# Editing an antibody Fv against a DUF4160 domain-containing protein

The target is a DUF4160 domain-containing protein from Pseudomonadota: MPTIVKLGNIAIRMFANDHNPPHFHIVSGKQQMSVLLSDFSPLVGSMNRKSLAIALEWAAQNKGRLNDEWQRLNP

The starting Fv, with its heavy chain (HC) and light chain (LC) each numbered sequentially: VH: QVQLVQSGAEMKKPGASVKVSCKASGYDLFFENIHWVRQAPGQGLEWMGWIQIVISLKNYAQKFQDWVTMTRDTSINTAYMELRLRSDDTAVYYCARYRLLGNTLVLADWGQGTLVTVSS VL: DIQMTQSPSFLSASVGDRVTITCRASQGIKKNLAWYQQKPGKAPKLLIYAASSLQRGVPSRFGGSGSGTEFTLTISSLQPEDFATYYCQQYYSQPYTFGPGTKVEIK

Structure prediction before any mutation:
């Protein structure tokens, strides 16, 4: 489903018609983790420390964009 | 065995600060949020806020916004809560692990608590 | 903020009794409700999450029900070790809030 951004080999993705609460996915190679949008709590999957930090630094600076994308994909 | 071990009891005067530590053992704190909750003697529980360990993102309850600072040191698997004390801040301070159980996030594992006594 | 209330504030019961504690939220919280047991000098212990799900290691005499604004904790047969204060907590929206507690004593 849609990729919101690529950060080198890390992708942040969000699915349409997904369940609440709002969340996004971090993908790095074979690893994938879903993360709660509101407080960045890890939900499902696993991620190496470096990739997780890079993804969450970006997400923290772009939380408004992620919220807008969730609303667009999951009205 | 997963545990949160907190620093020992403190006695302080109003205007001083206290820094309570919360060290995780049996799991890596890096991947979870830590919440802080306090309980005045003989009273109920009051939520203070949380720290997201990965990037040190914080959210404080409005009551504590100007008084509390939450930090962490990932190298020693430890979270901290620092509070600038007022005379009514005597309480036991707990850290709690915010973790996924089933399909929901909840405060599951709690530290043993740290009594902070404020006396003039 | 979501206010939580509990009733009763205090109850006295005999070993073997069925005990029911009620928790109410000031607005709908779906099933985002936890129950904690706290004994004197100890940290709270999670009993129930998601309104009705029993935490691992909690005796089956504990049960929870409810959704929306009204929730119950039931102890089907009170045991001596169940002397404690019981707190509900909503985790639907921040700030997270706790009920004022229900102290359970044995007659």

All structures and effects on binding described here are a prediction model's estimates, and none has been measured.

## HC V54R

The first candidate carries HC V54R, in CDR-H2, and its predicted binding is far weaker than that of the starting design. HC Val54 rests against Leu52, Ala53 and Leu56 on a target helix. With arginine there, the model finds no reliable placement for the antibody. A long, charged side chain probably cannot be accommodated against this close, nonpolar surface. The starting design remains the baseline, the best design so far and the one to which each new edit is applied.

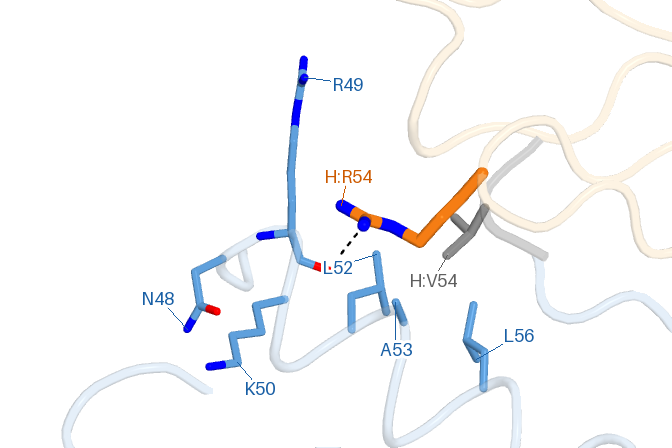
HC V54R near target Leu52, Ala53 and Leu56, with the old side chain in gray, the new one in orange and target residues in blue. In every panel, a dashed line is a polar contact in that particular model; a bond that most other predictions lack is treated as absent in the text.

## HC S56G + K58T + L100K

The combination HC S56G + K58T + L100K is a better predicted binder. Positions 56 and 58, in CDR-H2, make no lasting contact with the target before or after editing. In CDR-H3, HC Leu100 lies against target Leu43. Lysine keeps that contact and adds a hydrogen bond to the Leu43 backbone.

Lysine can do both jobs because it has a hydrocarbon stem and a polar tip, which suits a loop offering a nonpolar side chain next to accessible backbone. This is a plausible source of the gain, although the other two edits could contribute by altering CDR-H2. All three enter the baseline.

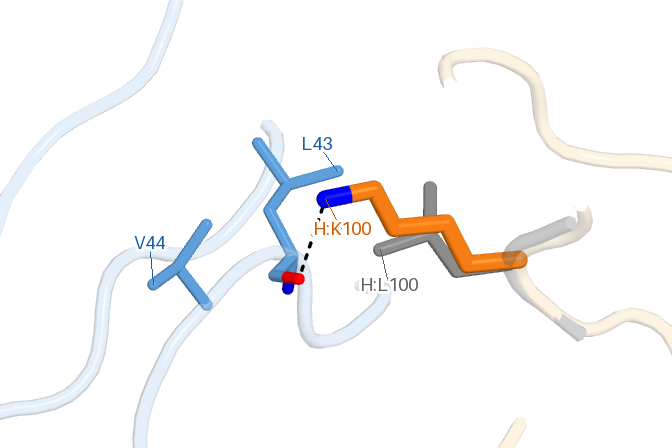
HC L100K beside target Leu43 and Val44.

## HC N33T

The calculation strongly disfavors HC N33T, in CDR-H1. HC Asn33 forms hydrogen bonds with target Ser41 and with the backbone of target Asp39. Threonine keeps the bond to Ser41 but loses the one to Asp39. Its shorter, branched side chain apparently cannot reproduce the reach of the asparagine amide, so being polar is not enough here. Asn33 stays.

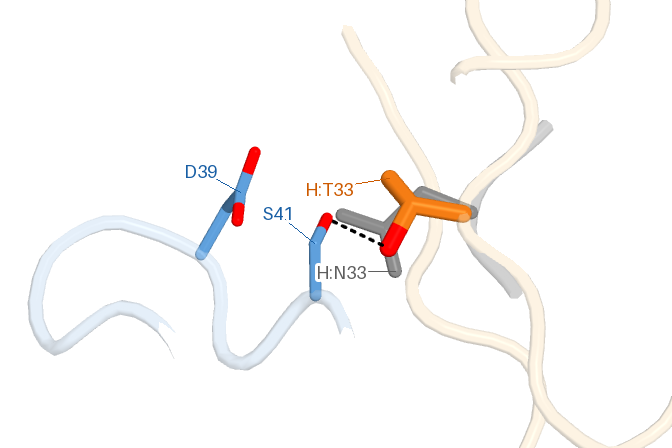
HC N33T with target Asp39 and Ser41.

## HC D28N

HC D28N is predicted to impair binding. HC Asp28, in CDR-H1, forms a salt bridge with target Arg49, whereas asparagine only grazes that residue. The two side chains are nearly the same size and shape, which points to the negative charge as the useful feature. The baseline keeps its aspartate.

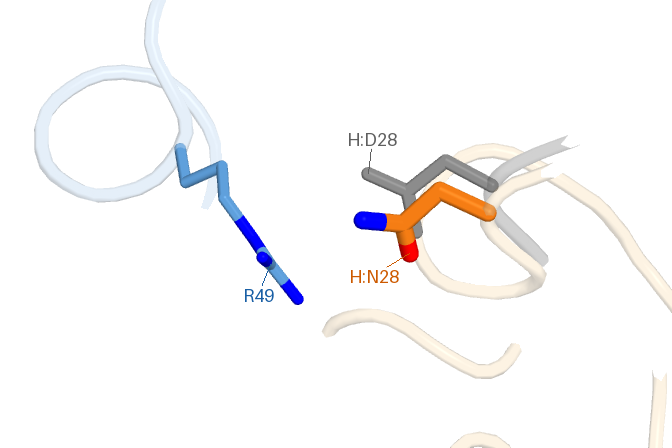
HC D28N next to target Arg49.

## HC F30S + N33E + L105W

With HC F30S + N33E + L105W, predicted binding is much weaker. In the baseline, HC Phe30 leans on target Arg49, HC Asn33 bonds to the Asp39–Ser41 loop, and HC Leu105 of CDR-H3 meets Ser41 and Leu43. The candidate has no dependable modelled pose, so its new contacts cannot be described.

Each edit poses a chemical risk. Serine removes an aromatic surface, glutamate brings negative charge near target Asp39, and tryptophan demands more room. Their effects cannot be separated, and none is kept.

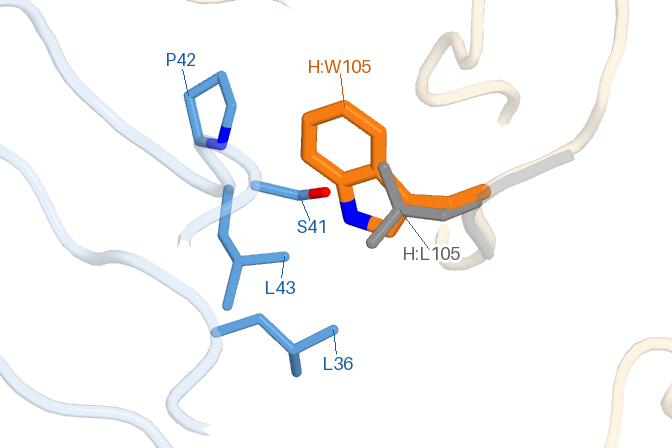
HC L105W, laid onto the baseline's pose, with target Leu36, Ser41, Pro42 and Leu43.

## HC F31Y + V54A

The pair HC F31Y + V54A is favored by the calculation. HC Phe31, in CDR-H1, contacts target Arg49 and Leu52. Tyrosine keeps the Leu52 contact, gives up Arg49 and gains a hydrogen bond to the Met47 backbone, a bond that phenylalanine's ring cannot supply. Alanine at HC 54 only brushes target Leu52 and Leu56, while neighboring HC Ile55 now reaches Ala53.

Some contacts disappear: HC Asn33 no longer bonds to target Ser41, HC Gln52 leaves Phe40, and HC Leu105 leaves Leu43. These seem to be dispensable. The new backbone bond may explain the gain, or the smaller residue at 54 may let CDR-H2 settle against the helix. Neither edit is tested alone, and both join the baseline.

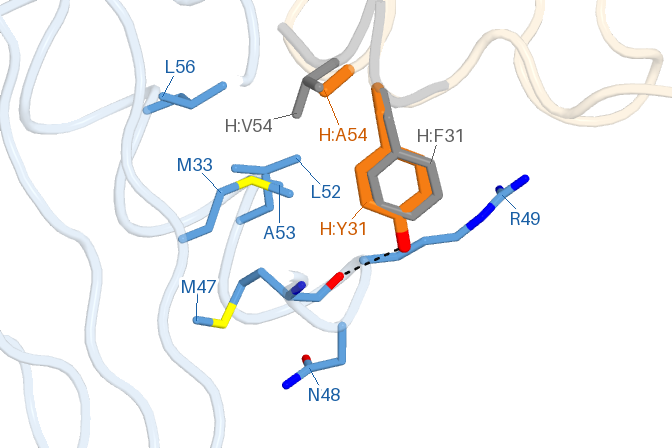
HC F31Y + V54A near target Met47, Arg49, Leu52, Ala53 and Leu56.

## HC D28A

The candidate with HC D28A is a poorer predicted binder. The salt bridge to target Arg49 gives way to a marginal touch. Elsewhere, HC Tyr98 gains a hydrogen bond to target Asp39 and contact with Ser41, while HC Leu105 loses Ser41. That rearrangement evidently does not compensate. Alanine and asparagine both remove the charge and both fare worse, which supports keeping Asp28.

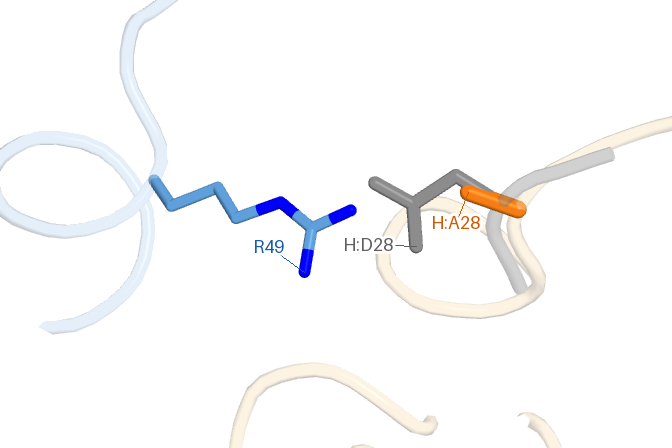
HC D28A beside target Arg49.

## HC D28F + F30W

HC D28F + F30W is inferior by the score. Phenylalanine at 28 loses the salt bridge and finds no stable partner. HC Phe30 lies against target Arg49 and Leu52 in the current baseline, and tryptophan extends this contact to Asn48. HC Tyr31 picks up target Pro42 but loses its bond to the Met47 backbone, while HC Asn33 regains Ser41 and HC Gln52 regains Phe40.

Broader packing therefore does not guarantee a better prediction. The lost salt bridge could account for the decline by itself, so tryptophan's own effect is uncertain. Both edits are dropped.

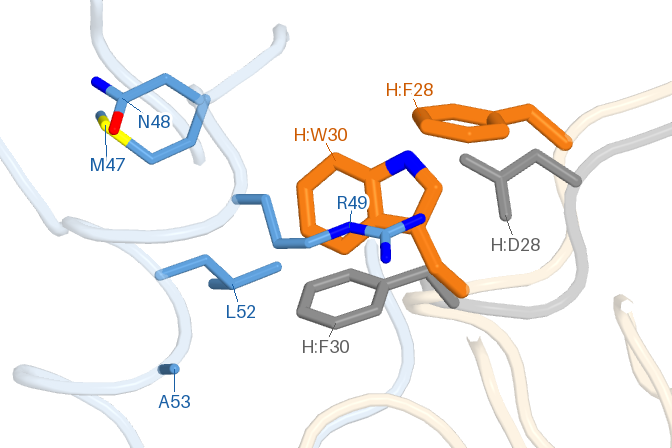
HC D28F + F30W with target Asn48, Arg49 and Leu52.

## HC N33H + Y98M

HC N33H + Y98M is predicted to impair binding severely. Histidine preserves the hydrogen bond from HC 33 to the target Asp39 backbone and presses against Asp39 and Ser41. HC Tyr98, in CDR-H3, only skims those two residues, and methionine makes no consistent contact. HC Leu105 also loses its hold on target Leu36 and Ser41.

Keeping the Asp39 bond is thus insufficient. The bulkier histidine ring may push the target loop away from CDR-H3, or the loss of tyrosine may unsettle CDR-H3 itself. The baseline is unchanged.

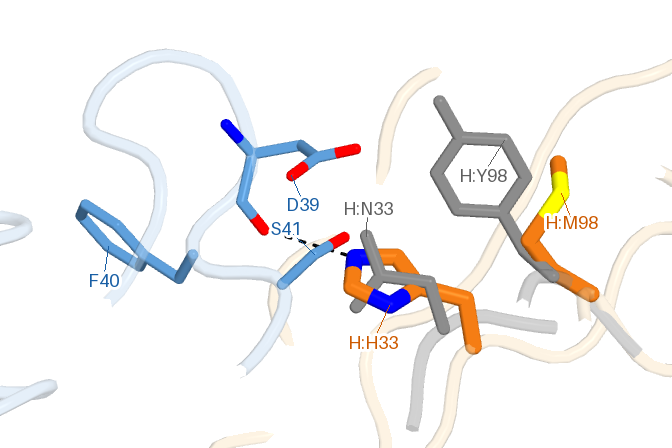
HC N33H + Y98M beside target Asp39, Phe40 and Ser41.

## HC F30W + I55Y + L57M

Predicted binding falls sharply with HC F30W + I55Y + L57M. Tryptophan at 30 keeps target Arg49 but exchanges Leu52 for Ala53. HC Ile55 spans target Phe40, Ala53, Leu56 and Glu57, linking the loop and the helix. Tyrosine retains Leu56 and Glu57 and reaches Ala60, but loses Phe40 and Ala53. Methionine at 57 keeps leucine's contact with target Phe40 and adds Asp39, and HC Gln52 also meets Phe40.

The larger rings may fit this surface less snugly than the residues they replace, though no single edit can be blamed. None is carried forward.

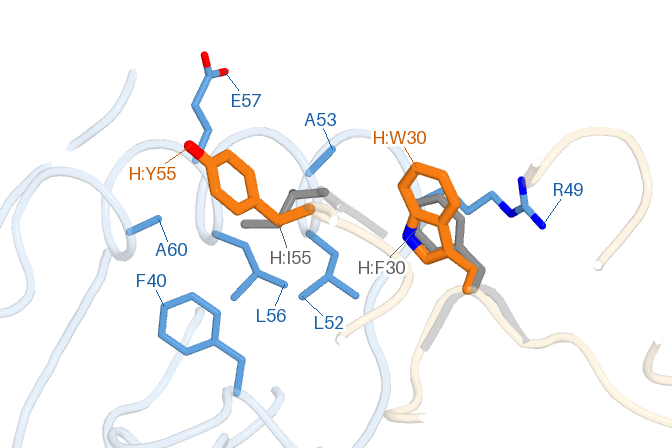
HC F30W + I55Y near target Phe40, Arg49, Ala53, Leu56, Glu57 and Ala60.

## HC R99T

HC R99T, in CDR-H3, is predicted to improve binding. Neither arginine nor threonine makes a persistent contact with the target, and the only addition is between HC Glu32 and target Pro42. The contacts say little about the cause. Removing a long, charged side chain may let the neighboring antibody loops adjust. Thr99 becomes part of the baseline.

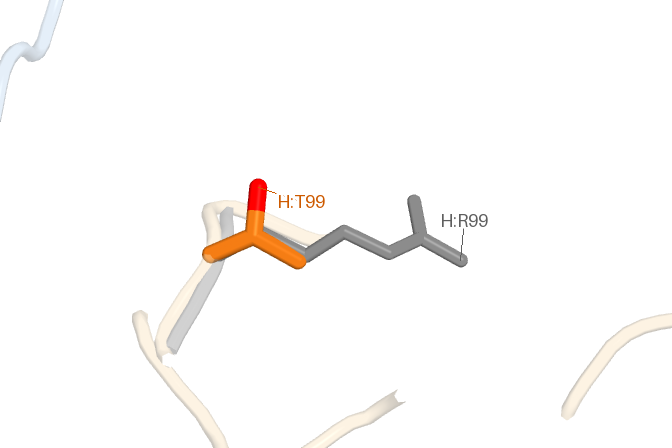
HC R99T, with no target residue close enough to be drawn.

## HC D28G + F30Y + I55V

The candidate HC D28G + F30Y + I55V is far inferior by the score. Glycine abolishes the salt bridge to target Arg49. Tyrosine at 30 lies against Arg49 and forms a hydrogen bond with it, but loses Leu52. Valine at 55 keeps target Phe40, Leu56 and Glu57 while losing Ala53.

Gains elsewhere do not rescue the candidate: HC Tyr31 meets target Pro42, HC Asn33 adds a bond to Asp39, and HC Gln52 meets Phe40. A neutral hydrogen bond to Arg49 may be a poor substitute for the charge pair, with thinner packing on the helix adding to the cost. The baseline stands.

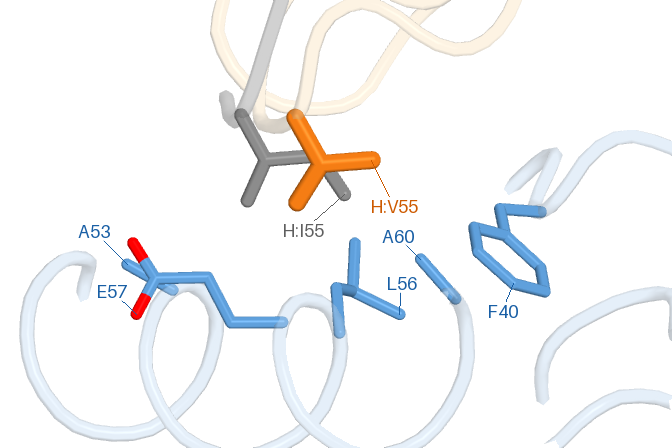
HC I55V with target Phe40, Ala53, Leu56 and Glu57.

## HC Y31T + L105V

HC Y31T + L105V leaves predicted binding about the same. Threonine at 31 loses the bond to the target Met47 backbone, but keeps Leu52 and gains Met33. Valine at 105 retains target Ser41 and gives up Leu36.

Both positions appear to tolerate smaller residues, at least together. The Met47 bond is not essential to the prediction, perhaps because other packing can replace it. With no clear gain, the baseline keeps Tyr31 and Leu105.

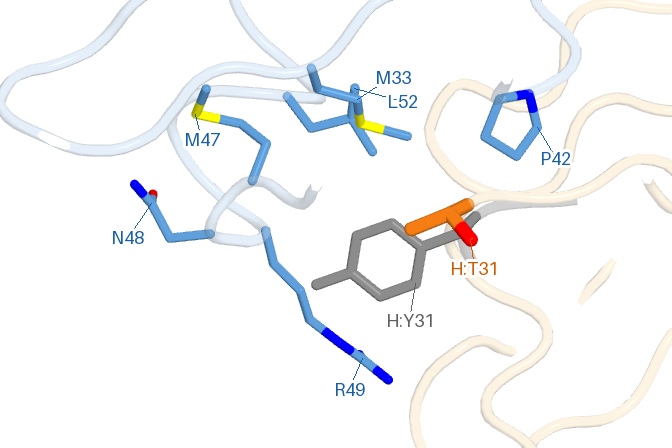
HC Y31T near target Met33, Met47 and Leu52.

## HC Y98L

Predicted binding is weaker with HC Y98L. Like tyrosine, leucine makes only glancing contact with target Asp39 and Ser41. The differences lie nearby, where HC Glu32 loses target Pro42 and HC Lys100 loses its bond to the Leu43 backbone. Tyr98 probably helps position these neighbors, a role consistent with the loss of HC Leu105 contacts in the candidate carrying Y98M. Tyrosine is retained.

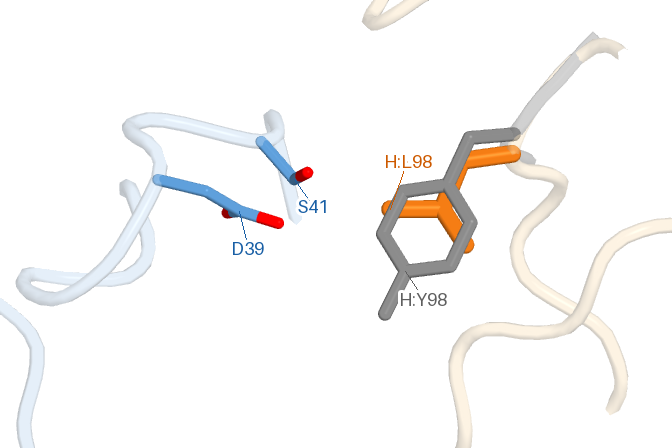
HC Y98L beside target Asp39 and Ser41.

## HC F30L + Y31M

The calculation disfavors HC F30L + Y31M. Leucine at 30 contacts target Arg49 and Leu52, as phenylalanine does. Methionine at 31 spreads over target Met33, Ser46, Met47 and Leu52 but makes no hydrogen bond to the Met47 backbone. HC Ala54 also sits more firmly against Leu52.

Since the Thr31 candidate loses the same bond without a penalty, that loss is an incomplete explanation. Leucine may lie against Arg49 less well than a flat ring does, or flexible methionine may be costly to hold in place. Neither edit is kept.

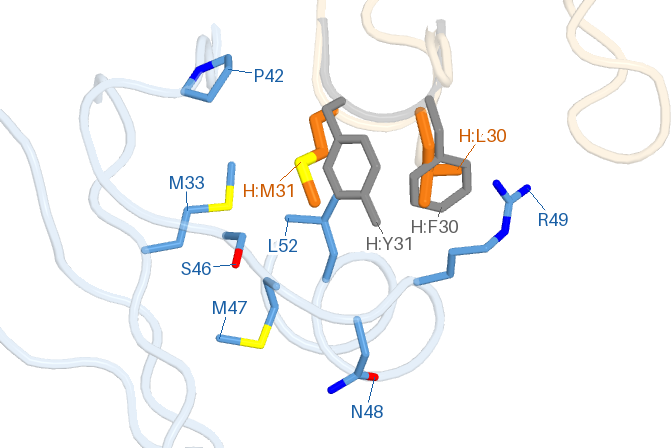
HC F30L + Y31M with target Met33, Ser46, Met47, Arg49 and Leu52.

## The final design and what the target favors

The best design carries HC F31Y + V54A + S56G + K58T + R99T + L100K, with the LC unchanged. Its predicted binding is far stronger than that of the starting Fv, and its interface is modelled with confidence.

Its sequence is: VH: QVQLVQSGAEMKKPGASVKVSCKASGYDLFYENIHWVRQAPGQGLEWMGWIQIAIGLTNYAQKFQDWVTMTRDTSINTAYMELRLRSDDTAVYYCARYTKLGNTLVLADWGQGTLVTVSS VL: DIQMTQSPSFLSASVGDRVTITCRASQGIKKNLAWYQQKPGKAPKLLIYAASSLQRGVPSRFGGSGSGTEFTLTISSLQPEDFATYYCQQYYSQPYTFGPGTKVEIK

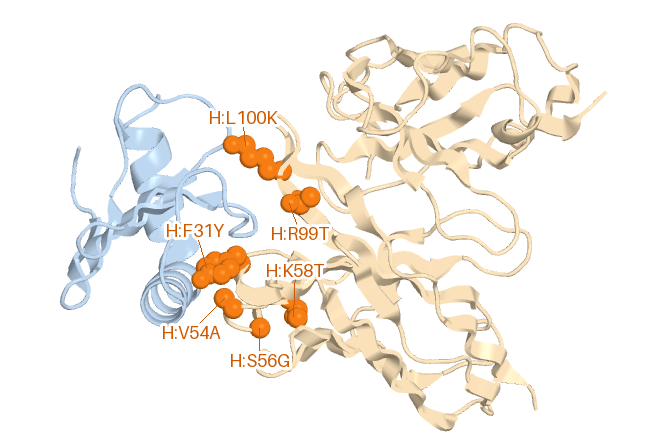
The final complex, with the target in pale blue, the antibody in pale orange and side chains that differ from the start as orange spheres.

The HC carries the modelled interface, which covers a target helix and the adjoining loop. On the helix, the predictions favor a negative charge at HC 28 opposite Arg49 and phenylalanine at HC 30 against Arg49 and Leu52. HC 31 also rests on Leu52, either as tyrosine bonded to the Met47 backbone or, alongside Val105, as threonine. HC 54 suits a small nonpolar residue, and isoleucine at HC 55 bridges target Phe40 and the helix at Ala53, Leu56 and Glu57.

Along the loop, the predictions favor asparagine at HC 33 for the Asp39 backbone and lysine at HC 100 for both the side chain and backbone of Leu43. HC Trp50, Leu57, Glu32 and Leu105 add packing against target Asp39, Phe40, Pro42 and Ser41, respectively. Behind these contacts, tyrosine is preferred to leucine at HC 98, and threonine to arginine at HC 99.

The calculations argue against removing the charge at HC 28, replacing HC Asn33 or putting arginine at HC 54. Every candidate that alters HC Phe30 or Ile55 also fares worse, although always in combination with other edits. Extra contacts bring no predicted advantage in these candidates when they come at the expense of the Arg49 salt bridge or the fit against the Asp39–Leu43 loop.